# Shaping a minibinder against an ASCH domain-containing protein

Our target is an ASCH domain-containing protein, shown here as this sequence: MERPKLGLIVREPYASLIVDGRKVWEIRRRKTRHRGPLGIVSGGRLIGQADLVGVEGPFSVEELLAHQEKHLAEEAFLRAYAKDEPLYAWVLENAFRYEKPLHVPRRPGRVMFVDLSEVRW

Our starting design is an 89-residue minibinder: NKKKEMLEILKDNLQNFKSVLALIPPEYHKELALEYKDELKLFVDMYGVKSVEKVYNKYEERINKSSKAVDVYIKMLEEAIAVLEKELQ

Let's look at the site. On one side, the target offers a loop from Arg29 to His34, rich in basic side chains. On the other, a loop from Arg107 to Met112 leads into a strand carrying Phe113, Val114 and Asp115. Lys5, Leu6 and Trp90 also contribute. The binder meets this surface with two helices and the loop between them.

Nothing here is measured at the bench: structures and effects on binding all come from a model. We compare each mutant with the current lead, the best design so far, and carry substitutions forward only when they improve on it.

## The helices facing the target strand

We begin in helix 1 with p.Asn16Asp. The binder's Asn16 rests against target Pro108 and Val114 and hydrogen-bonds to the backbone of Phe113 and Asp115. What this substitution does to predicted binding is weaken it. The model finds no reliable placement for the mutant. A plausible reason is that aspartate, unlike asparagine, cannot donate a side-chain hydrogen bond to a backbone carbonyl.

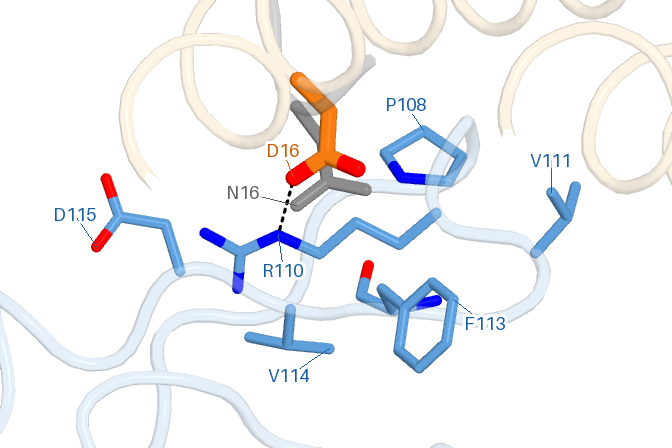
Here is p.Asn16Asp, with the old side chain in gray, the new one in orange, and target residues including Pro108, Phe113 and Asp115 in blue. Dashes in these pictures mark polar contacts in a single prediction; the discussion ignores those that don't recur across predictions.

In helix 2, p.Leu32Ala trims a leucine that lies against target Phe113. The predicted effect on binding is about neutral, so leucine stays. Alanine keeps no consistent contact, while binder Ile9 and Asn13 pick up target Pro108 and Gly109, and binder Asn16 changes partners. Those shifts may offset the loss.

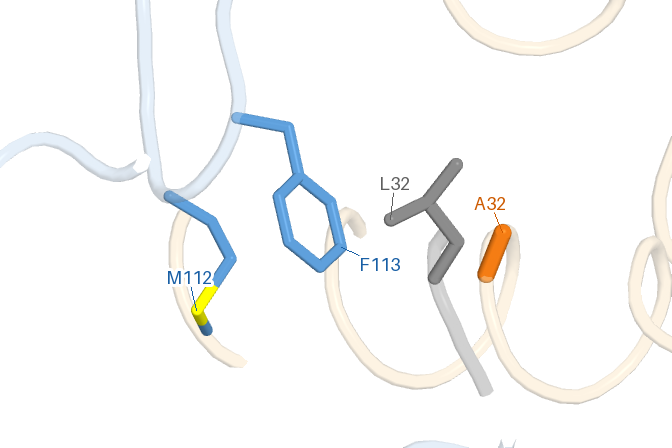
We see p.Leu32Ala beside target Met112 and Phe113.

Now take p.Val20Glu + p.Glu39Pro. Binder Val20, in helix 1, nestles among target Leu6, Phe113 and Val114; binder Glu39, in helix 2, touches target Arg110. Against the current lead, the pair is predicted to leave us a poorer binder, with no dependable docking arrangement. Burying a charge could be responsible, as could putting proline in a helix, and we cannot separate the two.

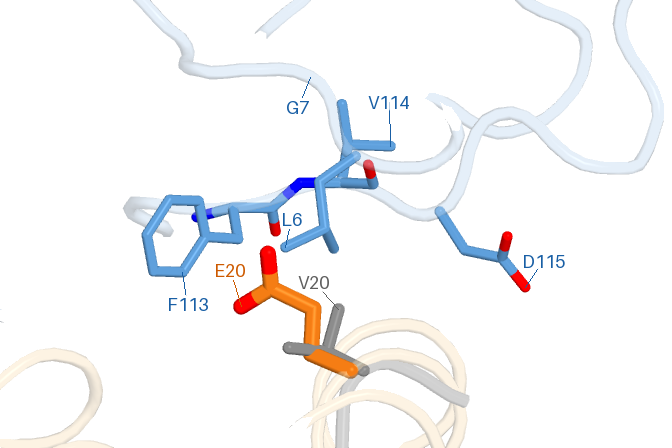
With the mutant laid onto the earlier design's pose, p.Val20Glu appears near target Leu6, Phe113 and Val114.

## Around the target's Arg33 loop

With p.Tyr28His, we change a helix 2 residue that leans on target Arg33. Here the computed binding verdict is favorable, and this mutant becomes the current lead. Histidine keeps the Arg33 contact. Farther along, binder Glu39 hydrogen-bonds to target Tyr81, and binder Glu39 and Phe43 both reach target Val111, although binder Asn16 loses some contacts. Perhaps the smaller ring lets the helix settle differently.

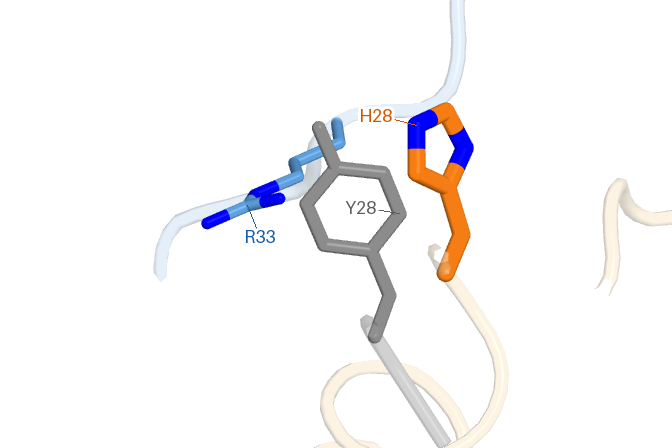
This view shows p.Tyr28His next to target Arg33.

Two turns along the helix comes p.Glu35Met, replacing a glutamate that touches target Arg30 and Met112. The verdict is greatly improved predicted binding, and Met35 joins His28 in the current lead. Methionine retains both neighbors and adds target Thr32 and Trp90, while binder Glu31 gains a hydrogen bond to that threonine. A flexible, nonpolar chain probably suits the space beside Trp90 and Met112 much better than a carboxylate does.

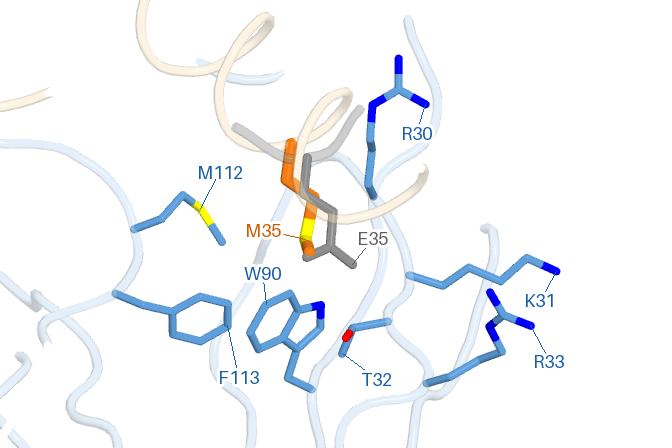
Target Arg30, Thr32, Trp90 and Met112 surround p.Glu35Met.

We return to the binder histidine resting on target Arg33, with p.His28Gln. What this does to modelled binding is leave it much as it is, so histidine stays. Glutamine touches target Arg33 and His34 and hydrogen-bonds to the latter. That bond may simply repay the cost of taking polar groups out of water.

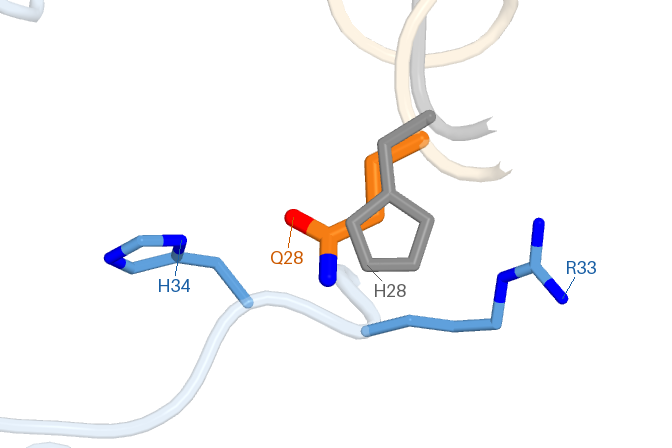
Here p.His28Gln sits alongside target Arg33 and His34.

Consider p.Ile24Phe + p.His28Leu. Ile24, in the binder's loop, only grazes target Leu6 and His34, while binder His28 lies against target Arg33. The effect on predicted binding is favorable, and both substitutions enter the current lead. The phenylalanine now sits against target Leu6, His34 and Phe113, and the leucine against Arg33 and His34. Fuller nonpolar packing is a likely explanation, though this mutant cannot divide the credit.

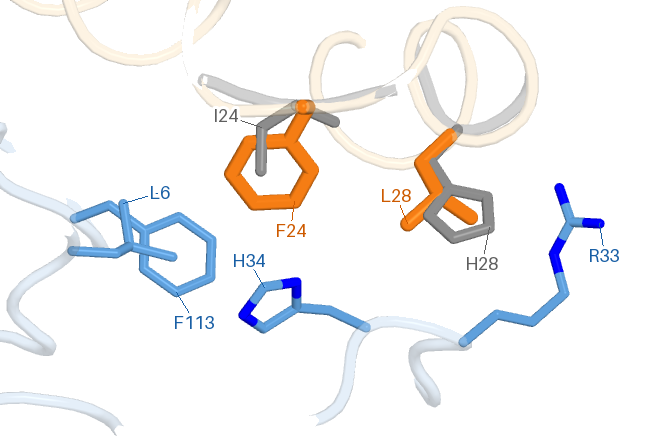
We see p.Ile24Phe + p.His28Leu with target Leu6, Arg33, His34 and Phe113.

## The central patch and its borders

Back in helix 1, p.Val20Ala shortens a valine that now contacts target Phe113 and Val114. Against the current lead, we get a far poorer predicted binder. Alanine hardly reaches Phe113, and binder Ser19 loses its hydrogen bond to target Asp115. Removing two methyl groups probably leaves a gap that new contacts elsewhere cannot make up for.

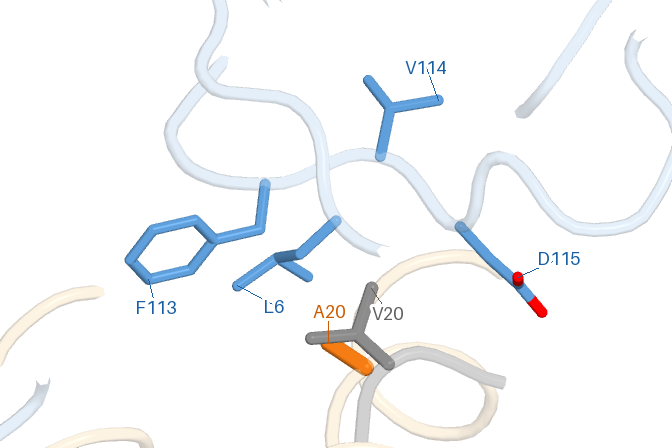
This close-up places p.Val20Ala among target Leu6, Phe113, Val114 and Asp115.

In helix 2, p.Tyr36Trp + p.Phe43Ile changes two residues that touch target Val111; the tyrosine also hydrogen-bonds to the backbone of Val111 and Phe113. Looking at the pair, the computed binding verdict is roughly neutral, and neither is kept. Tryptophan covers target Val111, Met112 and Phe113 without those bonds, and isoleucine just brushes Val111. Added packing may balance what is lost.

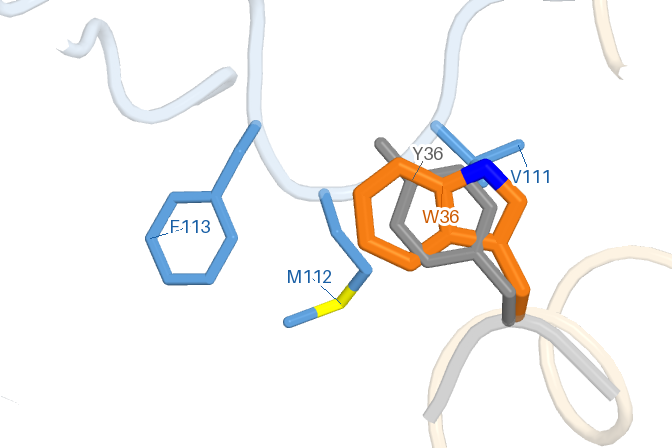
Here p.Tyr36Trp faces target Val111, Met112 and Phe113.

Nearby, p.Leu42Lys replaces a leucine in glancing contact with target Arg29. The verdict is essentially unchanged predicted binding, and the current lead stands. Lysine brings a positive charge close to that arginine, but perhaps this edge is open enough for water to soften the repulsion.

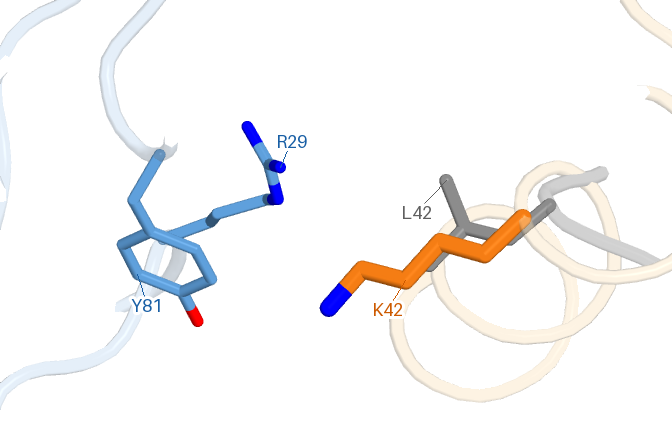
Target Arg29 and Tyr81 accompany p.Leu42Lys.

With p.Leu28Asp, we put an acid where the binder's leucine lies against target Arg33 and His34. What this does to expected binding is weaken it. Aspartate forms a salt bridge with Arg33 but gives up the packing, and helix 1 trades several contacts for salt bridges to target Arg107 and Arg110. The inference is that charge pairing is worth less here than the fit of an uncharged side chain.

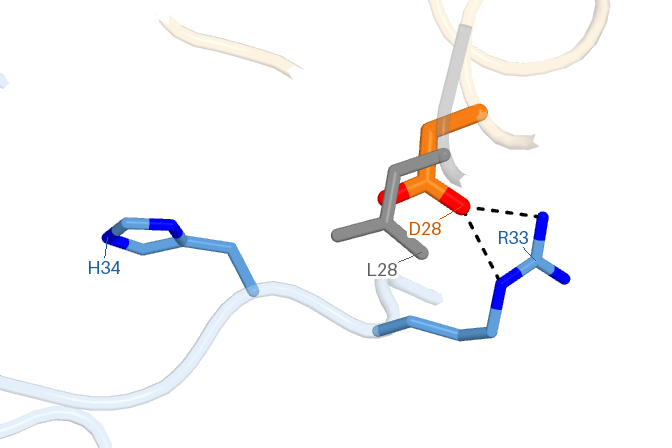
We see p.Leu28Asp beside target Arg33 and His34.

The substitution p.Glu39Tyr places a ring where the binder's glutamate touches target Val111 and Met112. Its modelled effect on binding is about neutral, so glutamate stays. Tyrosine meets the same two residues, while binder Tyr36 loses its hydrogen bond to the backbone of target Phe113. The extra bulk appears to buy little.

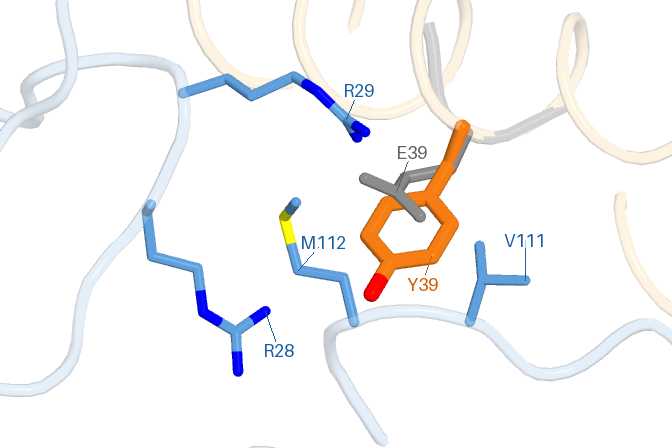
This view shows p.Glu39Tyr with target Arg28, Arg29, Val111 and Met112.

## Across the site, from target Thr32 to Pro108

Now for p.Glu31Gln. Binder Glu31, in helix 2, touches and hydrogen-bonds to target Thr32, bonds to the backbone of Arg33, and forms a salt bridge with that arginine's side chain. Against the current lead, this mutant is predicted to bind less well. Glutamine makes only a hydrogen bond to the backbone of target Lys31. Since the shape changes so little, the carboxylate itself probably holds the network together.

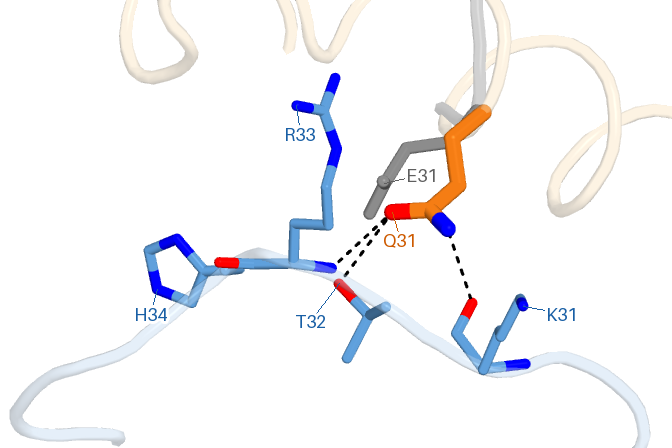
Here p.Glu31Gln lies by target Lys31, Thr32, Arg33 and His34.

We change both helices with p.Val20Tyr + p.Leu34Gln. The valine contacts target Phe113 and Val114, and the leucine rests on target Arg30. For this pair, the computed binding verdict is strongly unfavorable. No trustworthy bound structure emerges, so there are no new contacts to read. Tyrosine may be too large for valine's space, but the glutamine could also contribute.

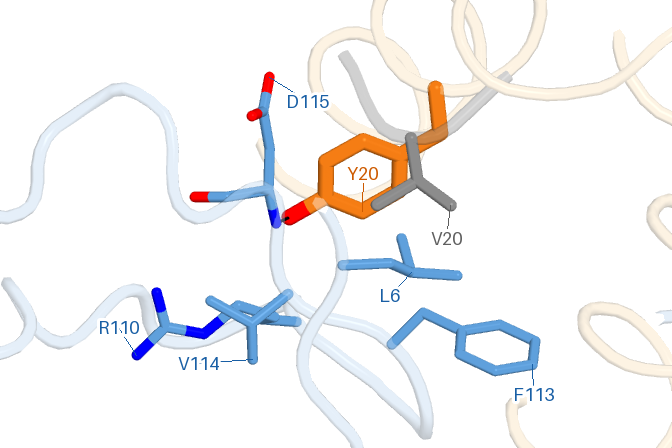
This close-up shows p.Val20Tyr near target Leu6, Phe113 and Val114.

In the binder's loop, p.Phe24Val replaces the ring that spans target Leu6, His34 and Phe113. The verdict is reduced predicted binding. Valine only skims Leu6, much as the original isoleucine makes only light contact. Because binder Leu28 is still present, this suggests that the ring's reach matters in its own right.

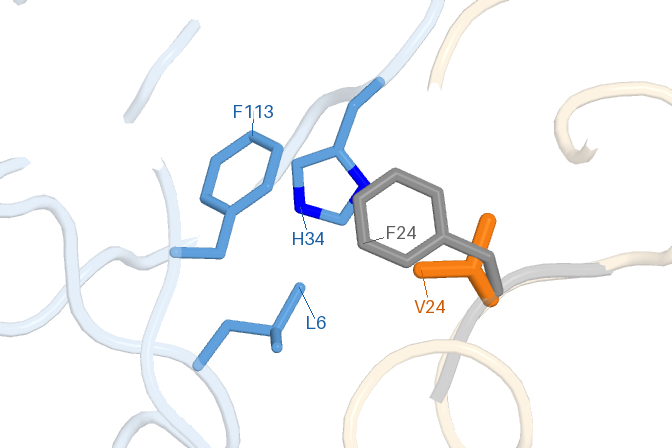
Target Leu6, His34 and Phe113 frame p.Phe24Val.

Take p.Asn16Lys + p.Leu28Asp. In the current lead, the asparagine touches target Arg110 and hydrogen-bonds to the Phe113 backbone, while the leucine meets target Arg33 and His34. What the pair does to modelled binding is weaken it sharply. Lysine turns to target Pro108 and the Arg107 backbone, and aspartate again pairs with Arg33. The drop exceeds that for p.Leu28Asp alone, so lysine probably adds a cost by abandoning the strand.

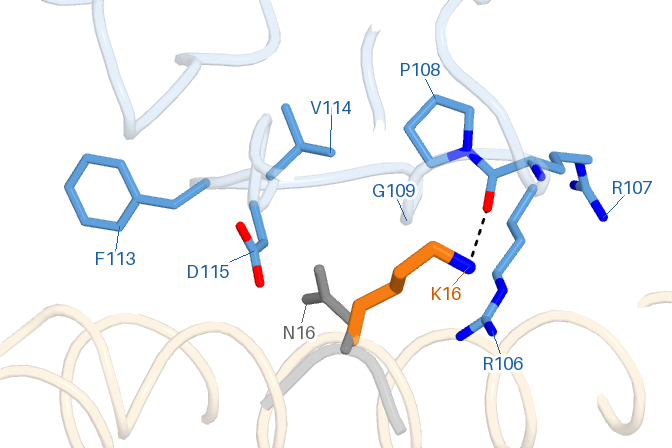
We see p.Asn16Lys with target Arg107, Pro108 and Phe113.

With p.Glu31His, we revisit the binder glutamate that engages target Thr32 and Arg33. The predicted effect on binding is severely detrimental. Histidine lies against target Arg30 and Lys31 instead, bonding to the Lys31 backbone, and the backbone hydrogen bond between binder Glu27 and target Arg33 disappears. As with glutamine, losing the carboxylate seems to undo the network, and the ring may disturb its neighbors further.

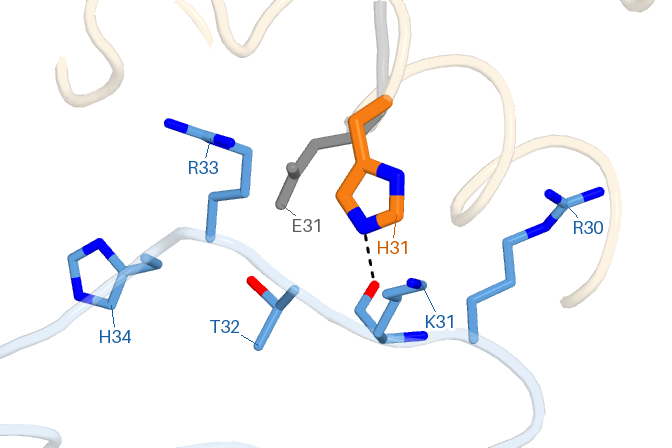
Here p.Glu31His appears along the target loop from Arg30 to His34.

Consider p.Asp12Tyr + p.Phe24Val. The aspartate, in helix 1, touches target Arg107, Pro108 and Gly109; the phenylalanine spans target Leu6, His34 and Phe113. Against the current lead, the pair is expected to give a poorer binder. Tyrosine exchanges target Gly109 for Val111, and valine holds no lasting contact. The result resembles p.Phe24Val alone, so the missing ring may be enough to explain it.

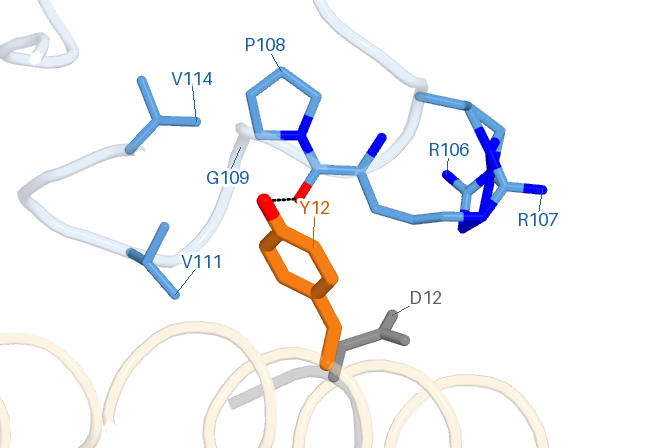
This view places p.Asp12Tyr beside target Arg107, Pro108, Gly109 and Val111.

## The whole interface

The best design of the series carries p.Ile24Phe + p.Tyr28Leu + p.Glu35Met relative to the start. It is predicted to bind far better, and its interface is modelled with confidence.

Its sequence is: NKKKEMLEILKDNLQNFKSVLALFPPELHKELALMYKDELKLFVDMYGVKSVEKVYNKYEERINKSSKAVDVYIKMLEEAIAVLEKELQ

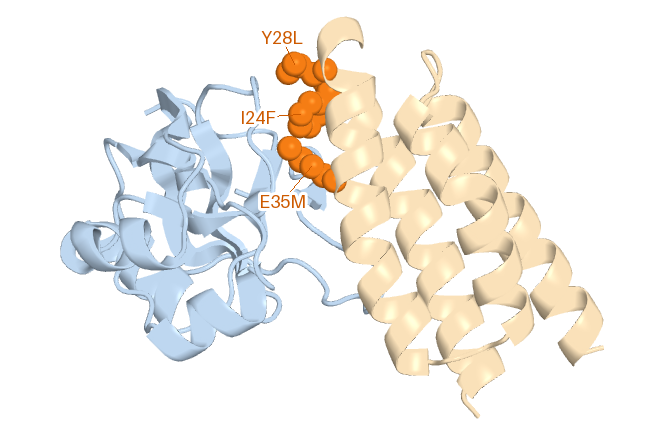
The whole complex shows the target in pale blue and the binder in pale orange, with side chains that differ from the start as orange spheres.

So what does this target want from a binder? The predictions favor well-fitted nonpolar side chains: valine at binder position 20 against target Phe113 and Val114, phenylalanine at 24 reaching target Leu6, His34 and Phe113, and methionine at 35 beside target Trp90 and Met112. At binder position 28 they favor an uncharged, medium-sized residue, with leucine in the best combination.

They also favor two precise polar anchors: binder Asn16 on the backbone of the target strand, and binder Glu31 on target Thr32 and Arg33. Binder positions 32, 39 and 42 tolerate alanine, tyrosine and lysine respectively, and 36 and 43 tolerate their paired change, all without clear gain.

The predictions argue against shrinking the side chains at binder positions 20 or 24, replacing either anchor even with a near look-alike, or trading the packing at 28 for a salt bridge. Charge or bulk at 20 and proline at 39 also look risky, though we see them only in double mutants.